# Swap by swap through a minibinder for the SMAD6 MH1 domain

The target is the MH1 domain of human Mothers against decapentaplegic homolog 6 (SMAD6).

Target sequence: AALEPAGGGRSREARSRLLLLEQELKTVTYSLLKRLKERSLDTLLEAVESRGGVPGGCVLVPRADLRLGGQPAPPQLLLGRLFRWPDLQHAVELKPLCGCHSFAAAADGPTVCCNPYHFSRLCGPESP

Starting binder: NEEEKEEEENLKRAMLAFFLAARDILVFGISLESAADMVVDFMVENVPKKMIERFRKRGEKYAGDPLLGKLLKEIIEKYYRVVAEEENQ

The two are predicted to dock like this:
């Protein structure tokens, strides 16, 4: 959510940390987008422009040790957070759809699909 | 050729950046001007001036959207301003 300037040091610090993390997210994601070639960019752009109406094929990227705030941020987390779920925190919240490369792929395989419309978001167990 | 292919790829990356800037406005309340700066920074570095009209044309399908239309206009105006300033240095 957009943070309005407010009194109190905690509100300003929390807003500052959120904006810094969002800037880092974009920086890391732009580095990912630079590695995508024409076919993958076409697929992603059409999925985003259609808001999932034309999800298209997989967008395969090499498994990479990308980080956000010092924690692992795999490509599906980055693009899922940016294009679908702004409050997405962890890749374990995502389940690949059965037609996606990532549905059958080994967890330590060399590539993953990062098309955000090839995943659904799981409701995790509620925690007290 | 490879140069033209890279230019096409960067145009598509700029369109993705355009949607990310719109996200910043909607989700975080970033000003139109600040959101446009992000896209312009990418475009000045990566999108040749000869291709800016293609970016404008692709974005025109969103001109009727109150946010996306204003954002597109702001991006285009800022791009030409920044490029003109750099050419005069």
């Amino acid at each position: 959510a957009a943070l309005e300037p407010a009194g109190g040091g905690r509100s300003r610090e929390a807003r500052s940390r959120l904006l810094l993390l969002e800037q880092e997210l974009k920086t890391v994601t732009y580095s990912l987008l630079k590695r995508l070639k024409e076919r993958s960019l076409d697929t992603l752009l059409e999925a985003v422009e259609s808001r999932g109406g034309v999800p298209g094929g997989c967008v395969l990227v090499p498994r990479a040790d990308l980080r956000l705030g010092g924690q692992p941020a795999p490509p599906q987390l980055l693009l899922g957070r940016l294009f679908r779920w702004p409050d997405l925190q962890h890749a374990v919240e995502l389940k690949p759809l059965c037609g996606c490369h990532s549905f059958a792929a080994a967890a330590d395989g060399p590539t993953v699909c990062c098309n955000p419309y090839h995943f659904s978001r799981l409701c995790g167990p509620e925690s007290p | 050729n490879e140069e033209e292919k890279e230019e096409e790829e960067n145009l598509k990356r700029a369109m993705l950046a355009f949607f990310l800037a719109a996200r910043d406005i909607l989700v975080f309340g970033i000003s139109l001007e600040s959101a446009a700066d992000m896209v312009v920074d990418f475009m000045v570095e990566n999108v040749p001036k000869k291709m800016i009209e293609r970016f404008r044309k692709r974005g025109e399908k969103y001109a009727g959207d109150p946010l996306l239309g204003k954002l597109l206009k702001e991006i285009i105006e800022k791009y030409y301003r920044v490029v003109a300033e750099e050419e005069n240095q």

Every structure and binding effect described here comes from computation, not from measurement.

## Step 1: V to W at position 27

The binder's V27, in helix 1, rests against target P86. With tryptophan there, the design ranks about the same, so valine stays. W27 keeps P86 and also reaches S127 and P128 at the end of the target chain, which apparently adds little.

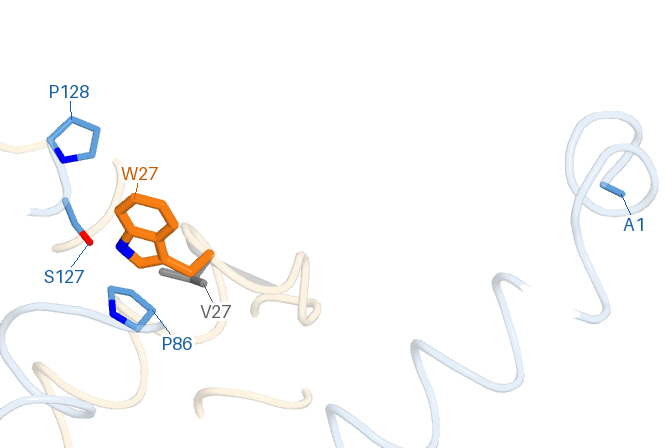
V to W at position 27, with the old side chain in gray, the new one in orange, and target P86, S127 and P128 in blue. Each close-up shows one of several predicted models, with close polar atoms joined by dashes; the text counts only contacts that most of the models share.

## Step 2: F to L at position 19, D to Y at 24, F to Y at 28, M to I at 38

In helix 1, F19 touches target L45, V48 and E49. D24 forms a salt bridge with target K26 but sits near the like-charged E22, and F28 lies against target L18 and E22. M38, in helix 2, meets target K26. The combination ranks better and becomes the parent sequence.

The binder shifts its pose. Y24 now contacts target L21, L25 and L82, while Y28 contacts target L21, R81 and L82 and hydrogen-bonds to R81. L19 keeps only target E49, and I38 meets target E22, L25 and K26. Covering the leucine patch is a plausible source of the gain, but no single swap can take the credit.

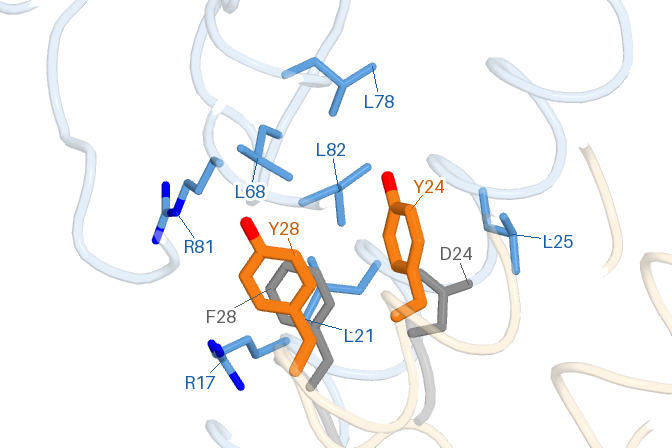
F to Y at position 28 and D to Y at 24, with the old binder overlaid on the new pose near target L21, L25, R81 and L82.

## Step 3: D to N at position 37

D37, in the binder's helix 2, has no lasting contact with the target. Its neutral counterpart is disfavored by the calculation and dropped. N37 makes no lasting contact either, and the small rearrangements elsewhere offer no clear explanation.

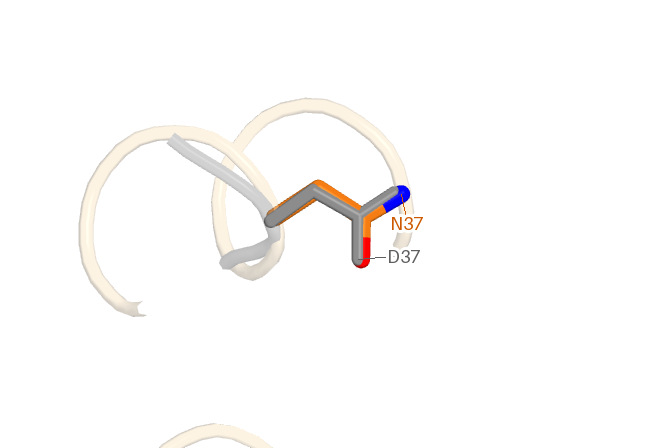
D to N at position 37, with no target residue near enough to show.

## Step 4: A to L at position 17

A17, in helix 1, only grazes target T29 and L33. Leucine leaves the ranking essentially unchanged and is not kept. It does settle against target L25 and T29, but neighboring binder residues lose some contacts, which may cancel the benefit.

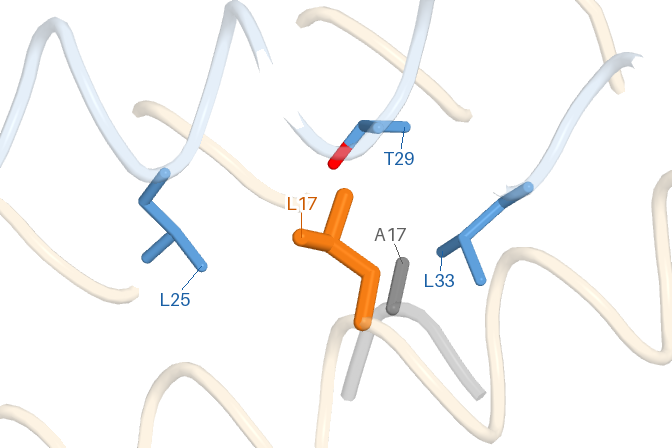
A to L at position 17, beside target L25, T29 and L33.

## Step 5: Y to L at position 24

The binder's Y24 sits on target L21, L25 and L82. The swap comes out level in the prediction, and the parent sequence stands. L24 still touches target L25 and L82, suggesting that a smaller nonpolar side chain can do about as much here as tyrosine.

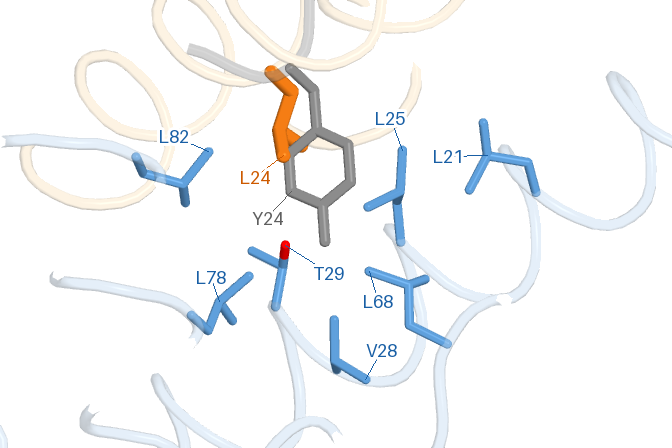
Y to L at position 24, among target L21, L25 and L82.

## Step 6: K to W at position 12

K12, in helix 1, forms salt bridges with target E38 and D42 and lies along L41 and L45. With tryptophan the modelled interaction gets weaker, so lysine stays.

W12 still touches target L41, D42 and L45 but has no charge to pair with the acids. The E38 bridge also disappears in step 5 at no cost, so losing the D42 bridge, or both together, is the likelier cause.

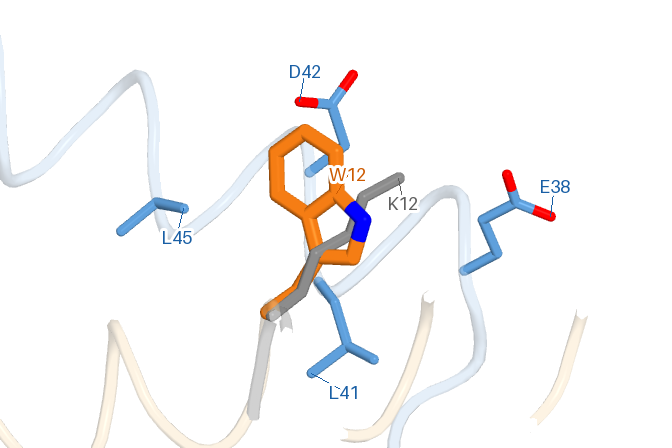
K to W at position 12, facing target E38, L41, D42 and L45.

## Step 7: R to W at position 23

R23, in helix 1, hydrogen-bonds to target S127 and the backbone of L82, and presses against L82 and F83. This variant ranks far worse and is discarded.

W23 retains its contacts with target L82 but trades F83 and S127 for R84 and P86. A broad, rigid ring probably fits poorly where the slender arginine lies.

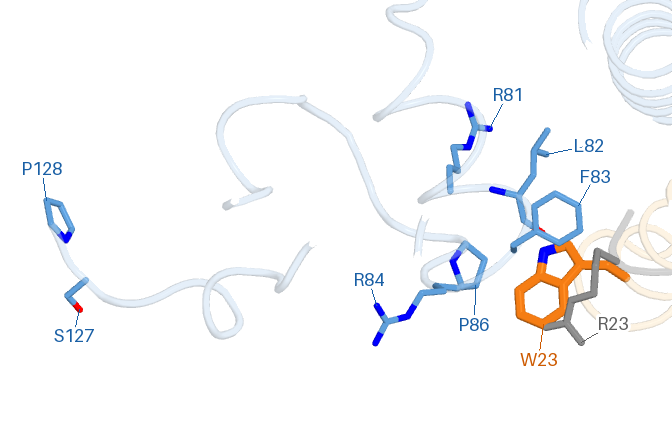
R to W at position 23, near target L82, F83, R84, P86 and S127.

## Step 8: R to I at position 13

R13, in helix 1, hydrogen-bonds to the backbone of target L33 and L36 and touches L33, K34 and L41, with the positive K37 close by. Isoleucine is predicted to diminish binding and is not adopted.

I13 preserves the packing and removes the charge repulsion, but the hydrogen bonds are gone. Those bonds seem to be worth more than the repulsion costs.

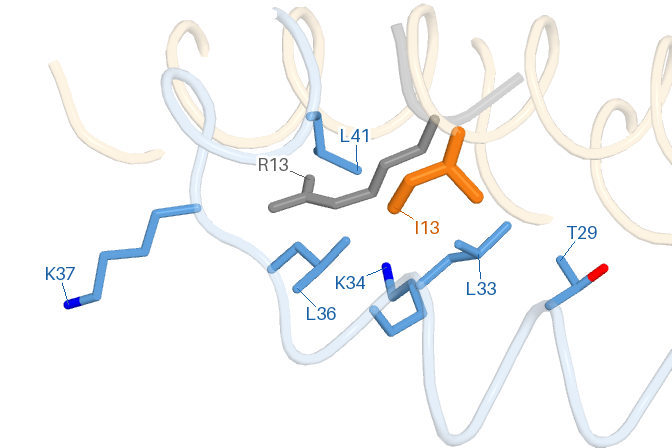
R to I at position 13, with target L33, K34, L36, K37 and L41.

## Step 9: K to H at position 12, R to F at 13, I to V at 30, Y to K at 62

K12 pairs with target E38 and D42, and R13 bonds to the target backbone at L33 and L36. The loop residue I30 touches target E22, while Y62, in helix 3, hydrogen-bonds to target E49. The set comes out far behind in the prediction and is dropped.

The pose shifts and those polar links give way to simple packing: H12 on target D42 and L45, F13 on target L33, K34 and L41, and K62 on target E49. V30 moves to target L21. Steps 6 and 8 make positions 12 and 13 the main suspects, though the effects cannot be separated.

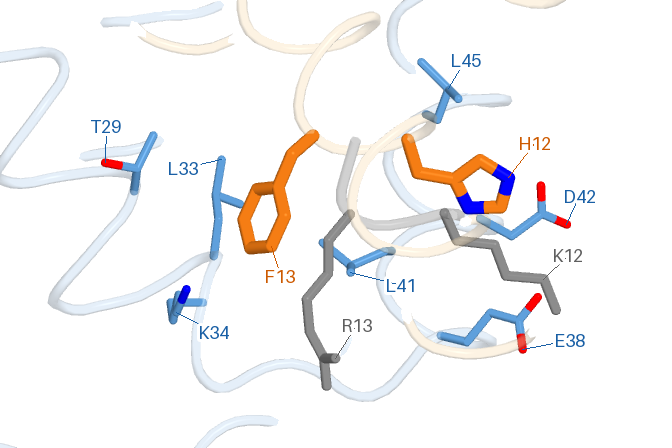
R to F at position 13 and K to H at 12, against target L33, K34, E38, L41, D42 and L45.

## Step 10: Y to L at position 24, I to F at 38, Y to F at 62, A to E at 84

Y24 covers target L21, L25 and L82, I38 meets target E22, L25 and K26, and Y62 bonds to target E49. A84, in helix 4, has no stable target contact. The calculation shows no real preference, so none of these is kept.

L24 again holds target L25 and L82, and F38 spreads over target K26, T29, Y30 and L33. F62 touches target E49 without a hydrogen bond, and E84 stays out of contact. Gains and losses may offset each other, or all may be small.

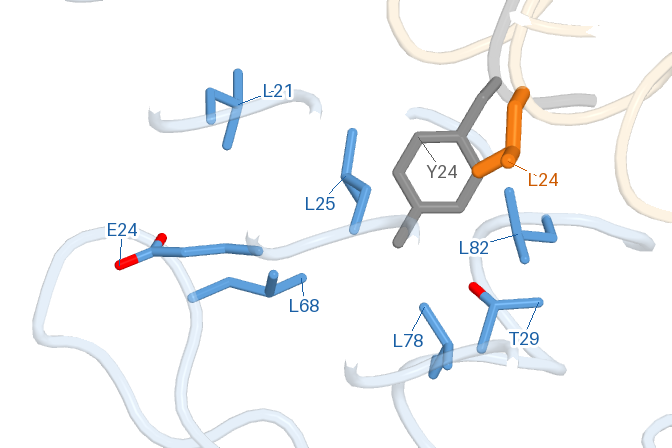
Y to L at position 24, shown with target L21, L25, T29 and L82.

## Step 11: Y to F at position 24

This swap removes only the hydroxyl from binder Y24, which lies on target L21, L25 and L82. The design ranks slightly better and becomes the parent sequence.

F24 contacts target L25 and L82, and binder V27 picks up target R81 and L82. Leucine gives the same contacts without an improvement, so the site may mildly prefer a side chain that is both aromatic and fully nonpolar.

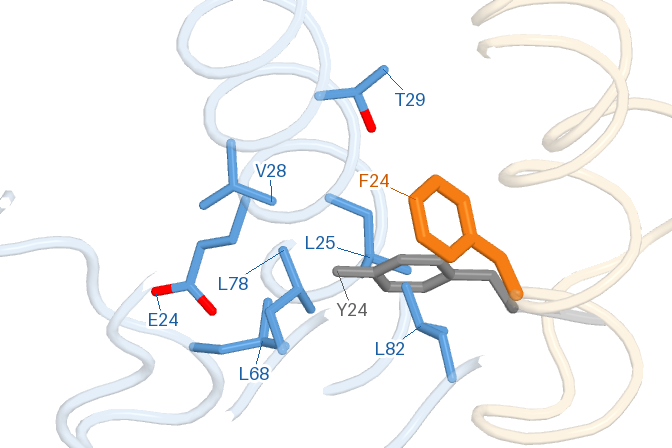
Y to F at position 24, among target L25, L68, L78 and L82.

## Step 12: Y to F at position 28, I to L at 30, I to M at 38, Y to F at 62

By now Y28 nestles among target L21, L25, L68 and L82 and hydrogen-bonds to R81. I30 touches target E22 and L25, I38 meets target K26 and Y30, and Y62 bonds to target E49. The modelled interaction holds steady, and the parent sequence is retained.

The new residues keep the old packing, with F28 also lying against target R81 and M38 adding target T29. Both tyrosine hydrogen bonds vanish, hinting that neither is essential.

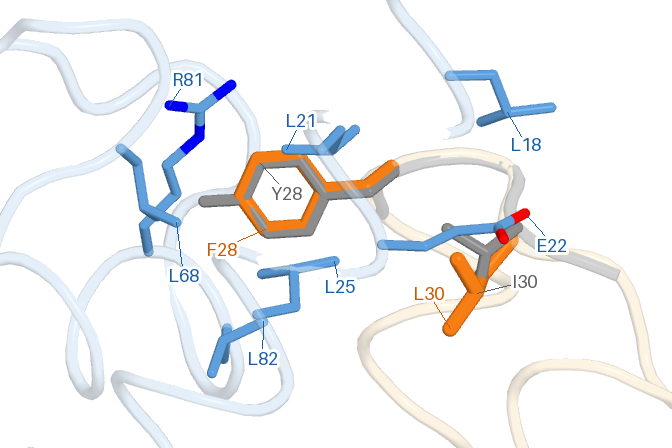
Y to F at position 28 and I to L at 30, near target L21, E22, L25, L68, R81 and L82.

## Step 13: L to N at position 19, Y to W at 28, S to H at 31, Y to H at 62

Binder L19 and Y62 both contact target E49, Y28 occupies the target's leucine patch, and S31, in the loop, has no regular partner. The result is roughly a tie, and the swaps are set aside.

N19 turns to target V48 and F83, H31 reaches target L18, and H62 maintains the bond to target E49. W28 adds target L78 but loses the hydrogen bond to R81. The patch seems to accept a larger ring, with no evident reward.

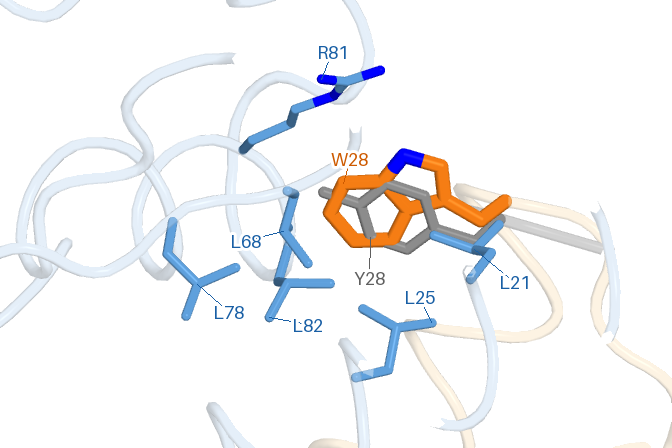
Y to W at position 28, with target L21, L25, L68, L78, R81 and L82.

## Step 14: E to N at position 9, M to V at 15, A to L at 17, S to I at 34

In helix 1, E9 touches target K37, E38 and L41, bonding to the backbone of E38 despite their like charges. M15 and A17 brush target L45 and L33, respectively. S34, in helix 2, hydrogen-bonds to target E22. Predicted binding hardly moves, so nothing is carried forward.

N9 sheds both the repulsion and the backbone bond. V15 meets target L45, L17 meets target Y30 and L33, and I34 touches target E22 without bonding. Extra packing may be balancing the lost hydrogen bonds.

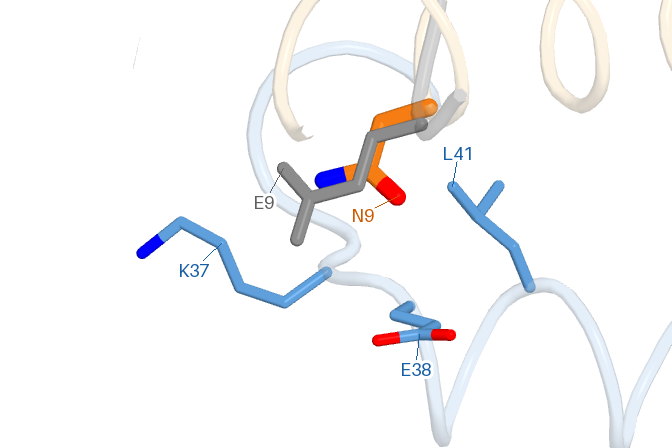
E to N at position 9, beside target K37, E38 and L41.

## Step 15: E to D at position 9, R to L at 23, I to R at 30, D to Q at 41

E9 lies against target K37, E38 and L41, R23 against target L82 and F83, and I30 against target E22 and L25. D41, in helix 2, forms a salt bridge with target K26. The calculation slightly disfavors this set, and it is not kept.

D9 and L23 largely preserve the old contacts. R30 gains a salt bridge to target E22 and a bond to the backbone of L18, while Q41 replaces the salt bridge to target K26 with a hydrogen bond. The cause of the dip is unclear, but its small size suggests that position 23 tolerates leucine better than tryptophan.

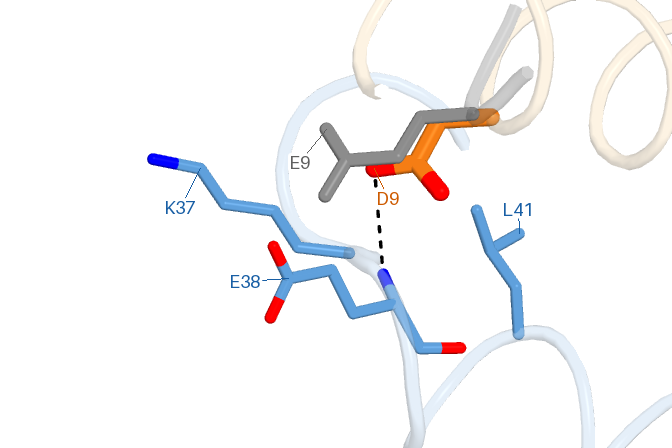
E to D at position 9, beside target K37, E38 and L41.

## Step 16: L to M at position 20

L20, in helix 1, touches only target F83. Methionine comes out slightly ahead in the prediction and joins the parent sequence.

M20 reaches target T29, L32, L79 and L82 as well as F83. Its unbranched, flexible side chain probably extends into this mostly hydrophobic pocket more easily than leucine can.

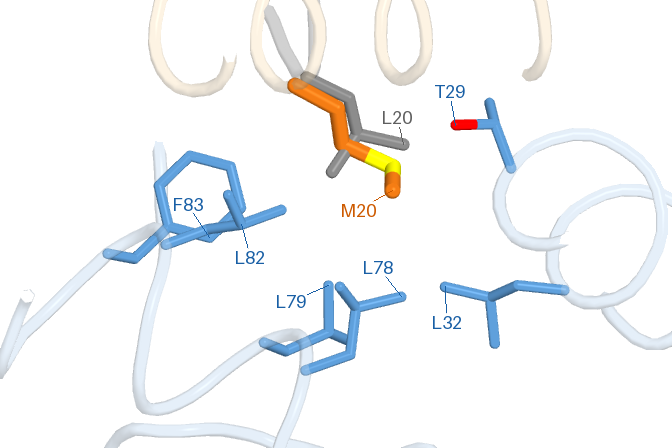
L to M at position 20, among target T29, L32, L79, L82 and F83.

## Step 17: F to Y at position 24

This swap restores the hydroxyl to binder F24, which rests on target L25 and L82. The modelled interaction gets slightly weaker, so phenylalanine stays.

Y24 keeps both leucine contacts and even adds a hydrogen bond to target E24. The ranking agrees with step 11, and the new bond may not repay the cost of taking a hydroxyl out of water.

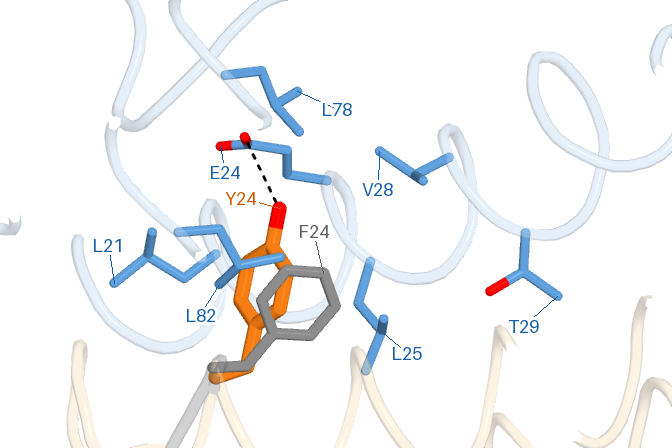
F to Y at position 24, near target E24, L25 and L82.

## Step 18: Y to F at position 28, I to L at 30, R to E at 58, E to L at 86

Y28 sits in the leucine patch and bonds to target R81, and I30 touches target E22 and L25. R58, in helix 3, forms a salt bridge with target E49, while E86, in helix 4, has no persistent contact. The variant ranks on a par with the parent sequence, which stays.

F28 keeps the leucine contacts, L30 adds target L21, and neither binder E58 nor L86 engages the target. The bridge to target E49 appears dispensable, unless another swap compensates.

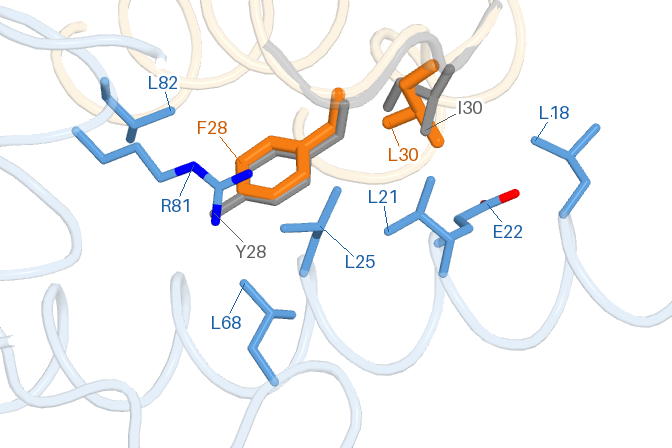
Y to F at position 28 and I to L at 30, with target L21, E22, L25, R81 and L82.

## The final design and what the target wants

The best design is the one from step 16, which ranks far better than the start. It carries F to L at position 19, L to M at 20, D to F at 24, F to Y at 28 and M to I at 38.

Final binder: NEEEKEEEENLKRAMLAFLMAARFILVYGISLESAADIVVDFMVENVPKKMIERFRKRGEKYAGDPLLGKLLKEIIEKYYRVVAEEENQ

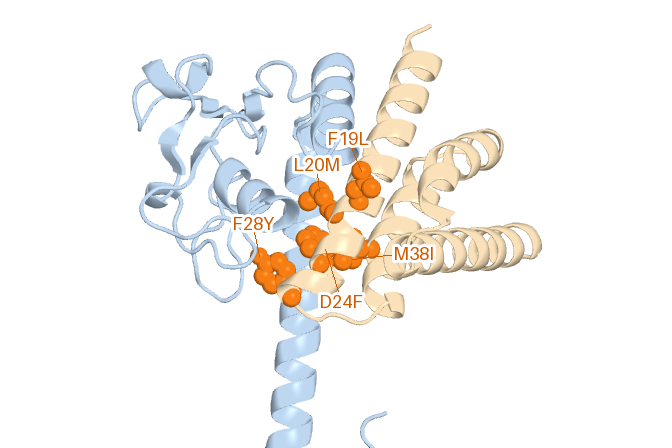
The whole final complex, with the target in pale blue, the binder in pale orange and the side chains that differ from the start as orange spheres.

The predictions favor an interface carried mainly by the binder's helix 1. Near its start, they prefer lysine at 12, facing target E38 and D42, and arginine at 13, bonding to the target backbone at L33 and L36. Further along, they prefer nonpolar packing: a flexible methionine at 20 for the pocket around target L32, L79 and F83, and phenylalanine at 24 on target L25 and L82, each by a small margin. Arginine remains the choice at 23, beside target L82 and F83. Position 28 covers the leucine patch, where tyrosine, phenylalanine and tryptophan all appear acceptable, though they are compared only alongside other swaps.

The calculations argue against giving up the basic side chains at binder positions 12 and 13, placing tryptophan at 23 and, mildly, adding a hydroxyl at 24. They also disfavor asparagine at 37, for no obvious reason. Extra bulk at 17 or 27 adds contacts without improving predicted binding.